Designing an antibody against a Deinococcus acetyltransferase-like protein

How can an antibody grip a surface where oily side chains mingle with acids, bases and amides? Covering a nonpolar patch releases water, but covering a polar group costs energy unless it gains a new partner. That is the problem at this site, which spans helices, strands and loops of an acetyltransferase-like protein from Deinococcus.

The target sequence, possibly a single domain, is: MTGDLQVRNDAAQSRYELTQGGEVLGYAEYEAQGDTLDFTHTQVSEEHQGEGLGERLVRGALDDVRAQGQKVIASCPFVGSFIRKHAEYGDLLA

The starting antibody Fv is: VH: EVQLVQSGAEVKKPGSSVKVSCKASGYNFIGTHSHWVRQAPGQSLEWIGYIKPISGKTDYNQKFKNRATLTVDNPTNTAYMELSSLRSEDTAFYYCVNGIVGKEYWGQGTLVTVSS VL: DIQLTQSPSTLSASVGDRVTITCRASESLSENGENFLTWFQQKPGKAPKLLMYAADELESGVPSRFSGSGSGTEFTLTISSLQPDDFATYYCQQYYSHPYSFGQGTKVEVK

This is the structural model for those sequences.
Amino acid sequence: MTGDLQVRNDAAQSRYELTQGGEVLGYAEYEAQGDTLDFTHTQVSEEHQGEGLGERLVRGALDDVRAQGQKVIASCPFVGSFIRKHAEYGDLLA
Amino acid sequence: EVQLVQSGAEVKKPGSSVKVSCKASGYNFIGTHSHWVRQAPGQSLEWIGYIKPISGKTDYNQKFKNRATLTVDNPTNTAYMELSSLRSEDTAFYYCVNGIVGKEYWGQGTLVTVSS
Amino acid sequence: DIQLTQSPSTLSASVGDRVTITCRASESLSENGENFLTWFQQKPGKAPKLLMYAADELESGVPSRFSGSGSGTEFTLTISSLQPDDFATYYCQQYYSHPYSFGQGTKVEVK
């Protein structure tokens, strides 16, 4: 399952997507405010709930945010909890 | 260190309005959410709503939607809660609560007493 | 709107007792493998103090005698060995959906 998972930013839709073989398995929506991305909603498809894909998605998204020199607001409780559990991402909070 | 300092206690007459302030320090005010919660004496807590300082976006508990107004003054790192058309059942401690979901900092509370 | 019901409403206990408080939600608070429930402690005249988030993640500085468990609609706060500092009122709160809501509280008082 996880071997060909990709996380990419679809800026046109203002969301990060977790994909496998072109299929979107989940997404993390954001609202951009300058160099800050406000993550507002995280959803993994019903078929894939409970597989750890939400954490994989958020990790990939936050890794990209760091690479772009951006900051984060965690309006989505899933992203907020992820950052609290993974202190290495705490520096990204606006 | 993070501090949220609220304005002092208020005594109001029915039908009037109150505006409670909450000044934040020790963190990036714009980068968080500002929530308001109240607690009538001896009762449980009640969420009033929130405002995102970065965008001004608000969401209100429907119970308060026509009477509560949440605003921010970003240059002063201050959030405000205004409640209009006050009634005796609005007597409560009002708290500002800022931060990210699951880790919030609380102000000291402001007692608003509504009596004739 | 999501209602939270705590049981018991009042609990009499002695220092050293194991204390268990239950919070039941009218709808599931679980999504994406995460539970969106917080426990607070409140003492008279004080603002509530965060104990844990995500149902079982202890806030920094909270003693390890506090623990949480549960998923879906049923959650439990446990104090393994009650200390004098633990006599207080405890609230659960959901942050799954707006409006956020709180349980009615459980008062833990000296026996």

All structures and effects here come from computation, and none from experiment. Antibody residues are marked heavy or light and numbered sequentially along each chain. Each round is compared with the baseline, the best design so far, which stays in place unless a variant outperforms it. The starting design has no reliably modelled position on the target.

1. What does light E31L, in CDR-L1, do to the starting design? It is predicted to weaken binding, and the baseline stands. The swap trades an acid for a nonpolar branch, but neither version settles into a dependable pose, so there are no contacts to explain the difference.

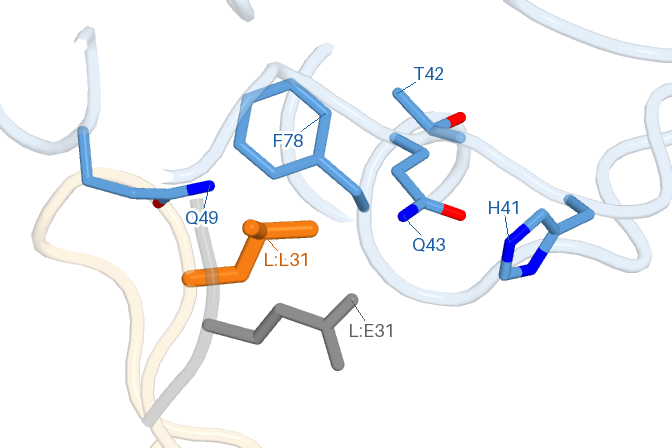
Light E31L is shown with target H41, T42, Q43, Q49 and F78, with the old side chain gray, the new one orange and the target's residues blue. Only one of the repeated predictions is pictured each time, with dashes for its possible hydrogen bonds; the discussion ignores those that don't recur across predictions.

2. How does light F36L, in the same loop, fare? Predicted binding is far stronger, and this becomes the baseline. With phenylalanine the complex could not be placed with confidence; now it can, and light L36 rests against target P77. Proline's ring offers a small nonpolar surface, which a flexible leucine may fit more easily than a rigid aromatic ring does.

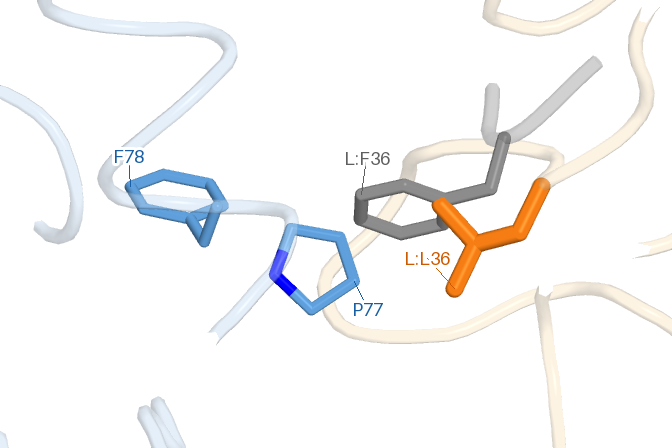
Light F36L is shown with target P77 and F78.

3. What follows from heavy V101D in CDR-H3? The swap is predicted to be severely deleterious and is dropped. Heavy V101 hydrogen-bonds to target R84 through its backbone, whereas the aspartate variant has no trustworthy pose. An acid near an arginine sounds attractive, but that bond does not involve the valine's side chain, and a charge here may be costly to strip of water.

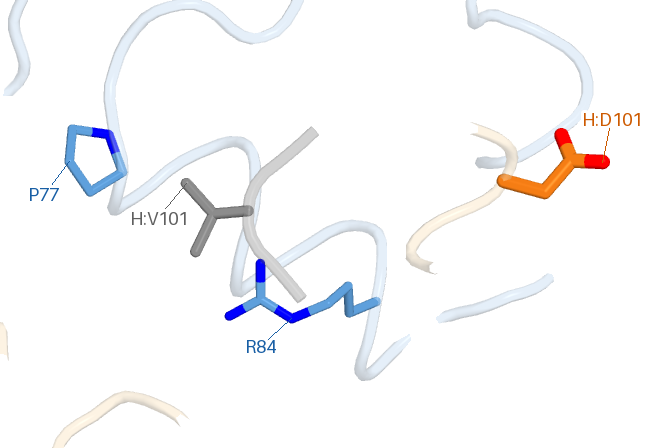
Heavy V101D is laid onto the earlier design's pose, with target P77 and R84.

4. What happens when heavy G31Y/K57I is combined with light L36V? Predicted binding is much weaker, so none is kept. In the baseline, heavy G31 of CDR-H1 grazes target I73 and A94, heavy K57 of CDR-H2 forms a salt bridge with target E31, and light L36 meets target P77. The variant cannot be placed reliably. Added bulk, a lost charge and a shorter reach are all plausible causes that this round cannot separate.

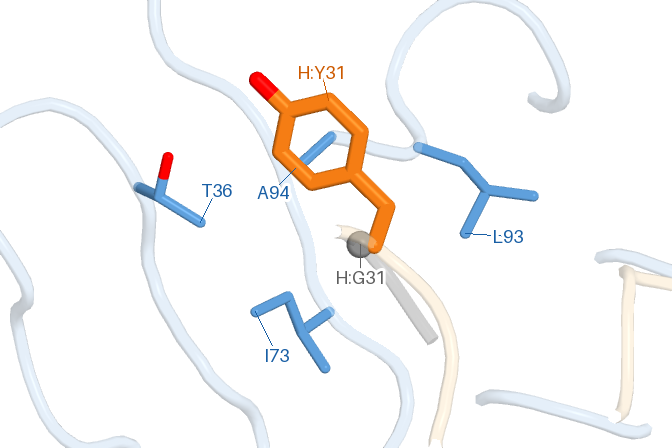
Heavy G31Y is laid onto the earlier design's pose, with target T36, I73, L93 and A94.

5. What about reversing a charge with light E31K? This is predicted to weaken binding greatly and is set aside. The glutamate only brushes target H41 and T42, yet with lysine the pose becomes uncertain. Such faint contacts do not explain so large an effect, though a positive charge may be unwelcome here.

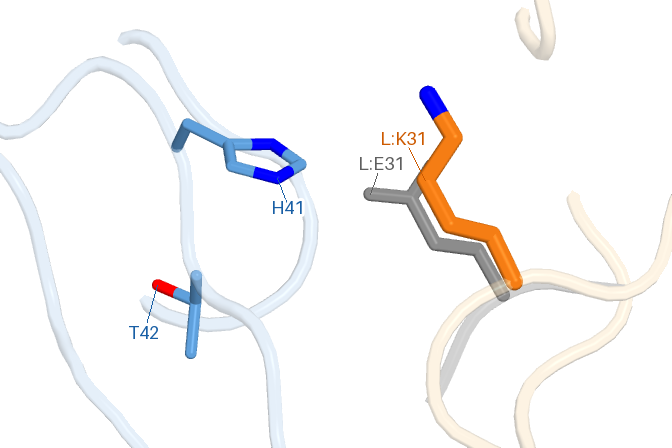
Light E31K is laid onto the earlier design's pose, with target H41 and T42.

6. Where does heavy I54F with light G33D/L36M lead? The set is predicted to be neutral, and the baseline stays. Heavy F54, in CDR-H2, covers target Q33, T36 and I73 just as isoleucine does. Light D33 hydrogen-bonds to target Q49 and G50, where glycine only skims Q49, and light M36 reaches target F78 as well as P77. More contact brings no net gain, although opposing effects could be cancelling.

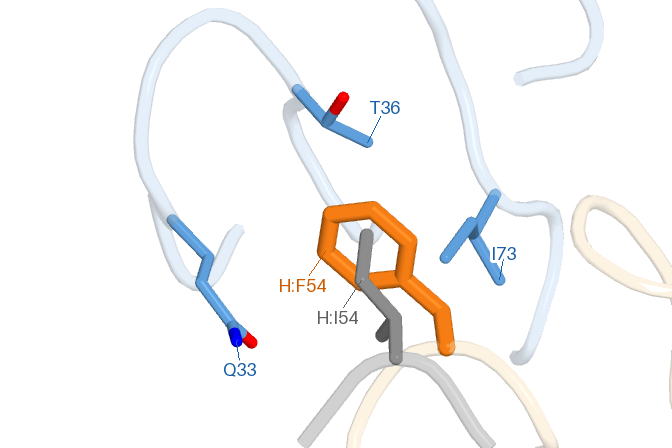
Heavy I54F is shown with target Q33, T36 and I73.

7. How does the complex respond to light E57Y in CDR-L2? Predicted binding is essentially unchanged, so glutamate remains. Its salt bridge with target K85 gives way to a ring lying against that lysine. Meanwhile heavy G102 takes over the backbone bond to target R84 from heavy V101, and heavy K103 brings a like charge against R84. Lysine has a hydrocarbon stem as well as a charged tip, which may let either partner serve.

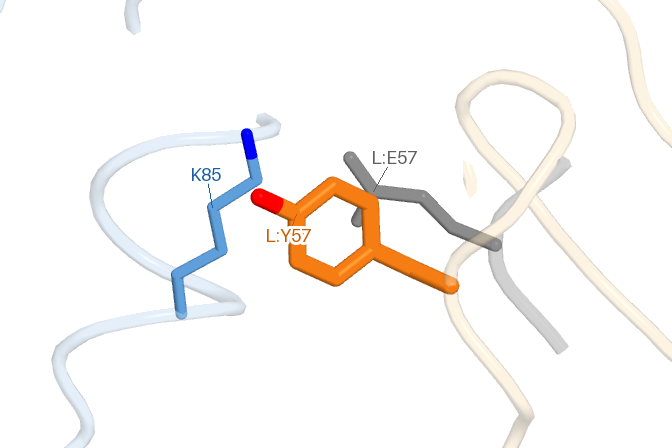
Light E57Y is shown with target K85.

8. What is the effect of heavy G31P alone? It underperforms badly in silico and is discarded. Glycine's faint contact with target I73 and A94 is replaced by an unresolved pose. Proline restricts the backbone and removes its amide hydrogen, so the loop may need a shape that glycine adopts more readily.

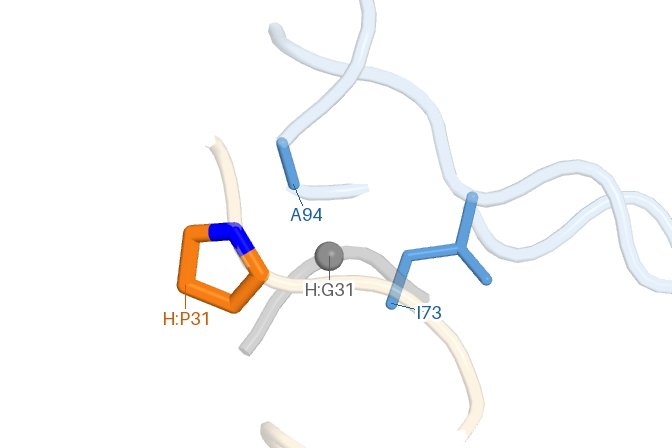
Heavy G31P is shown with target I73 and A94.

9. And heavy G31R, with its long, flexible side chain? Again predicted binding is far weaker, and glycine stays. The position beside target I73 and A94 no longer belongs to a dependable model. Since arginine lacks proline's constraint, the shared cause may simply be the loss of glycine's small size or backbone freedom.

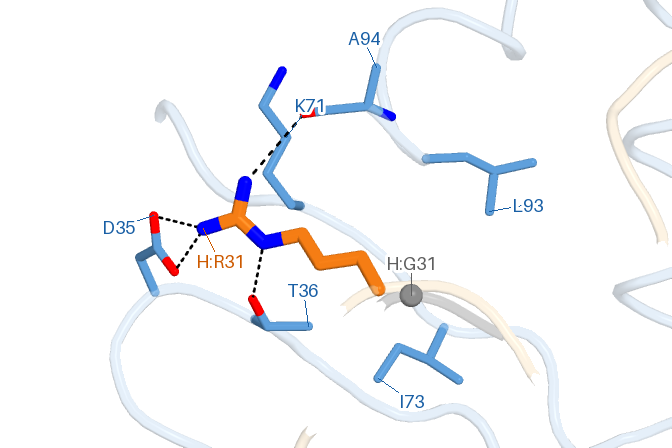
Heavy G31R is shown with target D35, T36, K71, I73, L93 and A94.

10. What does light Y100W, in CDR-L3, change? It is predicted to strengthen binding and joins the baseline. Neither ring makes lasting contact with the target. Instead, heavy V101 now nestles against target G80, I83 and L93. The effect appears indirect: the larger ring may support CDR-H3 in a position where its valine reaches this nonpolar patch.

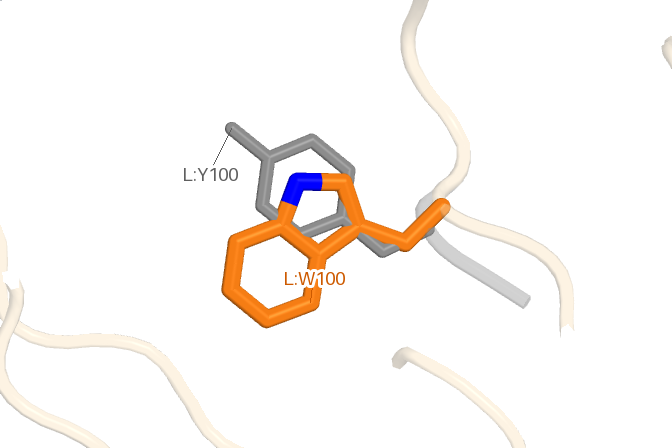
Light Y100W is shown, with no target residue close enough to draw.

11. How does light Y96L, also in CDR-L3, compare? It is predicted to be neutral and is not adopted. Neither tyrosine nor leucine steadily touches the target, and the aromatic ring appears dispensable here.

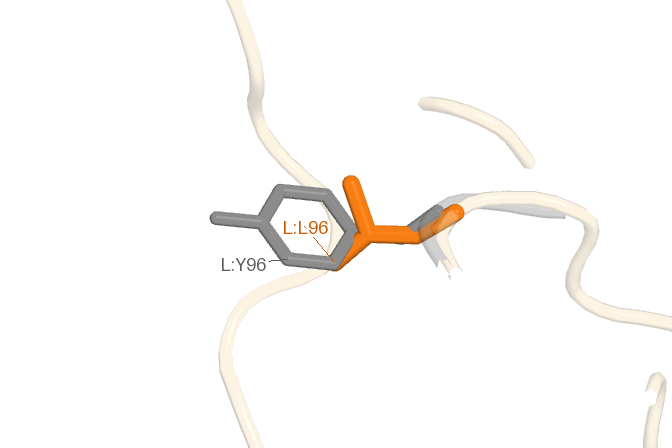
Light Y96L is shown, with no target residue near enough to appear.

12. What if light Y96L comes together with heavy S55N/K103T? The combination outperforms the baseline in silico, and all three swaps are carried forward. Heavy N55 hydrogen-bonds to target Q33, which serine scarcely reached. Heavy T103 loses lysine's glancing contact with target R84, and light L96 just meets target P77. The pose shifts too: heavy N28 bonds to the backbone of target L93, heavy K52 bonds to target S75, and heavy I100 meets target G80, while some packing is lost, including heavy V101 on target I83. Pairing amides and removing a positive charge near an arginine both make sense, but no single swap can take the credit.

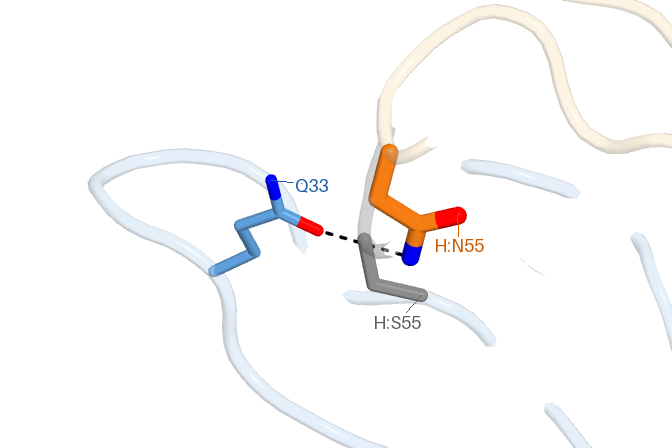
Heavy S55N is shown with target Q33.

13. What comes of heavy G31R alongside light L36R/Y53H? Predicted binding is weaker, and the baseline holds. Heavy R31 lies across target T36, K71 and I73 and bonds to the backbone of A94, but sets its charge beside that of K71. Light R36 still meets target P77. At framework position light 53, histidine hydrogen-bonds to target R84 but gives up tyrosine's packing on K85. The bonds from heavy N28 to target L93 and heavy N55 to target Q33 also vanish. Repulsion and lost bonds may outweigh the gains, though the blame cannot be apportioned.

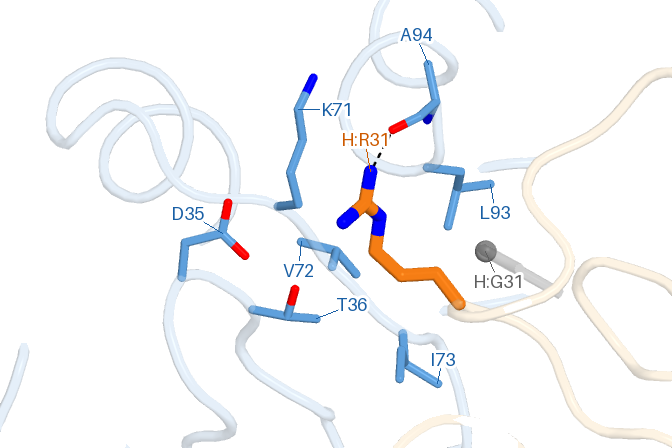
Heavy G31R is shown with target D35, T36, K71, V72, I73, L93 and A94.

14. What difference does heavy I54W make? Hardly any in predicted binding, so isoleucine is retained. Tryptophan extends the contact from target T36 and I73 to Q33 and D38, but heavy H33 loses its hydrogen bond to target S75, and heavy N55 its bond to target Q33. As with phenylalanine in round 6, there seems to be room for a ring but no net reward.

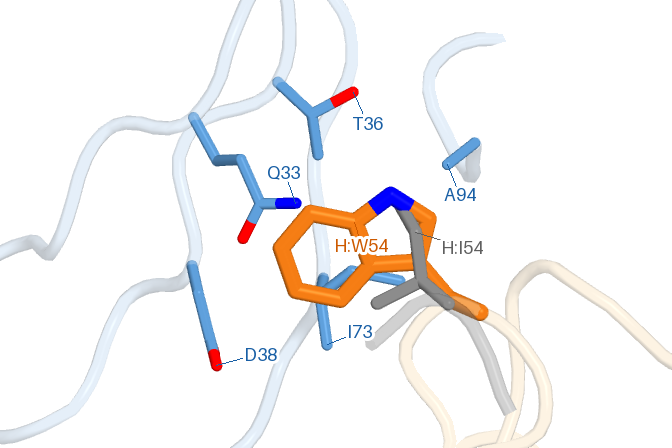
Heavy I54W is shown with target Q33, T36, D38, I73 and A94.

15. How about heavy G31W with light Y53D/Y95F? The set is predicted to be strongly deleterious and is left behind. Heavy W31 spreads over target T36, I73, L93 and A94, while heavy N28 loses its bonds to the backbone of L93 and A94, and heavy N55 its bond to target Q33. Light D53 gains a salt bridge with target R84 but leaves K85. Light F95 still contacts target P77 but lacks the hydroxyl that bonded to target S81. New packing probably fails to repay the lost hydrogen bonds, although no swap is isolated.

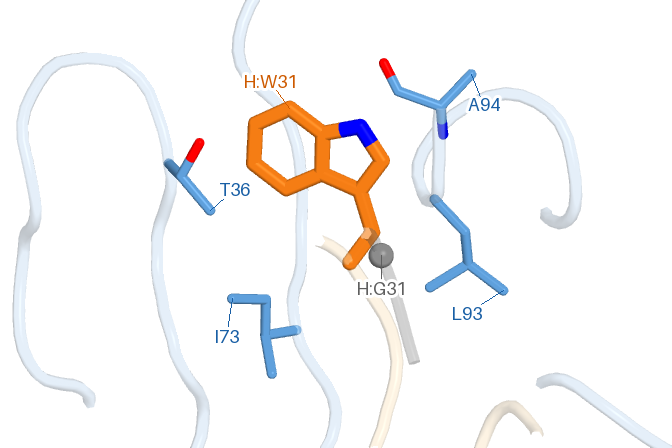
Heavy G31W is shown with target T36, I73, L93 and A94.

16. What do heavy Y50T/N55H/E104D achieve together? They perform about as well as the baseline in silico and are not kept. Heavy position 50 has no stable target contact in either form. Heavy H55 leans on target Q33 in place of a hydrogen bond, and heavy D104 preserves glutamate's packing and salt bridge with target R84. Either acid seems able to reach the arginine, and the bond to Q33 looks replaceable.

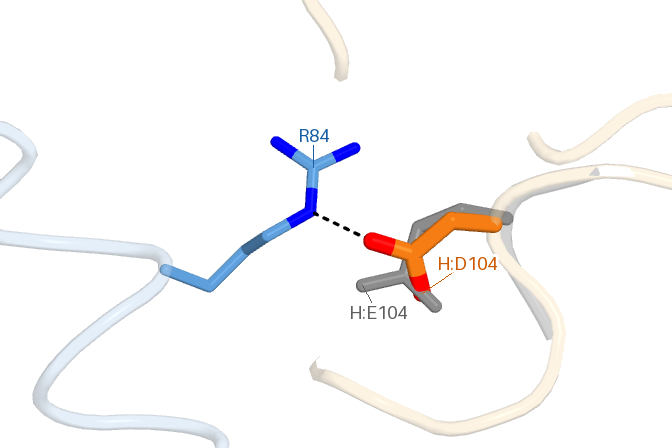
Heavy E104D is shown with target R84.

17. What does light E31L do on the present baseline? It is predicted to be beneficial and is adopted. Glutamate only skirts target T42 and F78, whereas leucine packs against the F78 ring. Neighbouring light N32 also moves its packing from target T42 to Q43 and V44. The same swap underperformed in round 1, so its value seems to depend on a settled pose that gives it a nonpolar partner.

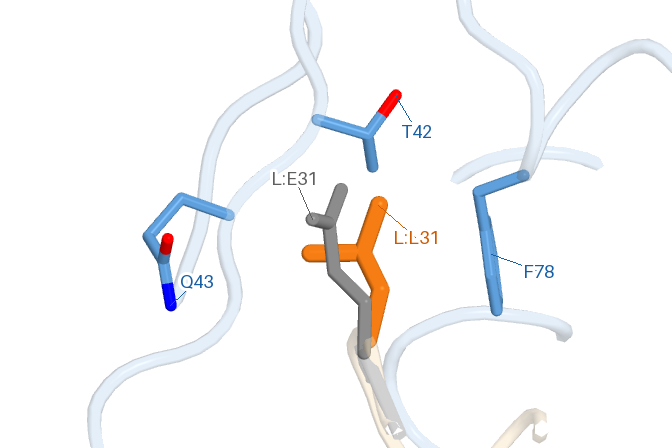
Light E31L is shown with target T42, Q43 and F78.

18. What results from light E34P in that loop? The swap is predicted to weaken binding, so glutamate stays. Proline keeps the contact with target F78 and removes a like charge near target E55, but sacrifices a salt bridge with target K85. Light Y53 also loses its packing on K85 and its bond to the backbone of target R84, and heavy I100 loses contact with R84. The salt bridge and its surroundings appear worth more than relief from repulsion, though proline may also distort the loop.

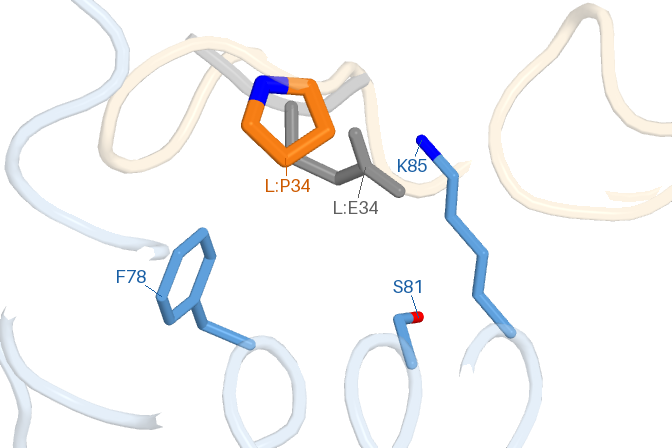
Light E34P is shown with target F78, S81 and K85.

The best design is that of round 17, carrying heavy S55N/K103T and light E31L/F36L/Y96L/Y100W. Its predicted binding is far stronger than that of the start, and its interface is modelled with confidence.

Its sequence is: VH: EVQLVQSGAEVKKPGSSVKVSCKASGYNFIGTHSHWVRQAPGQSLEWIGYIKPINGKTDYNQKFKNRATLTVDNPTNTAYMELSSLRSEDTAFYYCVNGIVGTEYWGQGTLVTVSS VL: DIQLTQSPSTLSASVGDRVTITCRASESLSLNGENLLTWFQQKPGKAPKLLMYAADELESGVPSRFSGSGSGTEFTLTISSLQPDDFATYYCQQYLSHPWSFGQGTKVEVK

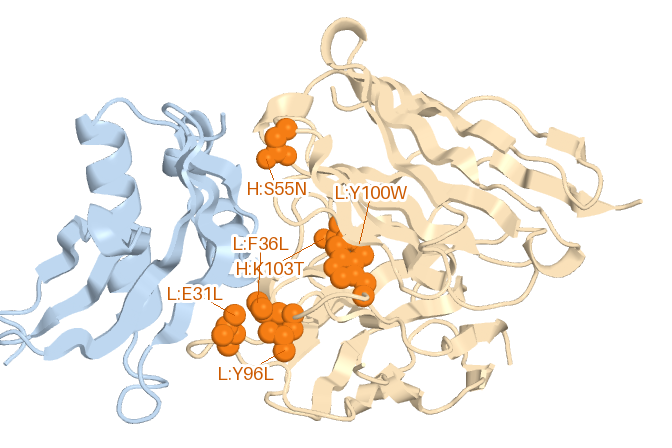
The whole final complex is shown, with the target pale blue, the binder pale orange and the side chains that differ from the start as orange spheres.

What, then, does this target want? The predictions favor medium-sized nonpolar side chains on its helical patch: leucine at light 36 against target P77 and, once the pose is established, leucine at light 31 against target F78. Heavy I100 and V101 cover target G80 and R84, with I100 also reaching I83 and L93. Tryptophan at light 100 is favored, apparently as indirect support.

Around this core, the models favor complementary polar groups. Heavy E104 and light E59 pair with target R84, light E34 with target K85, and heavy K52 with target D38, while light Y53 lies against target R84 and K85. Hydrogen bonds join light Y95 to target S81, heavy H33 to target S75, light N32 to the backbone of target T42 and V44, and heavy N28 to that of target L93 and A94. Most of these partners were never changed singly, so their individual worth is uncertain. Heavy 54 and light 57 and 96 appear more forgiving.

The predictions argue for keeping glycine at heavy 31 and for avoiding aspartate at heavy 101, lysine at light 31, proline at light 34 and phenylalanine at light 36. They favor added nonpolar contact where it leaves the surrounding hydrogen bonds and salt bridges intact.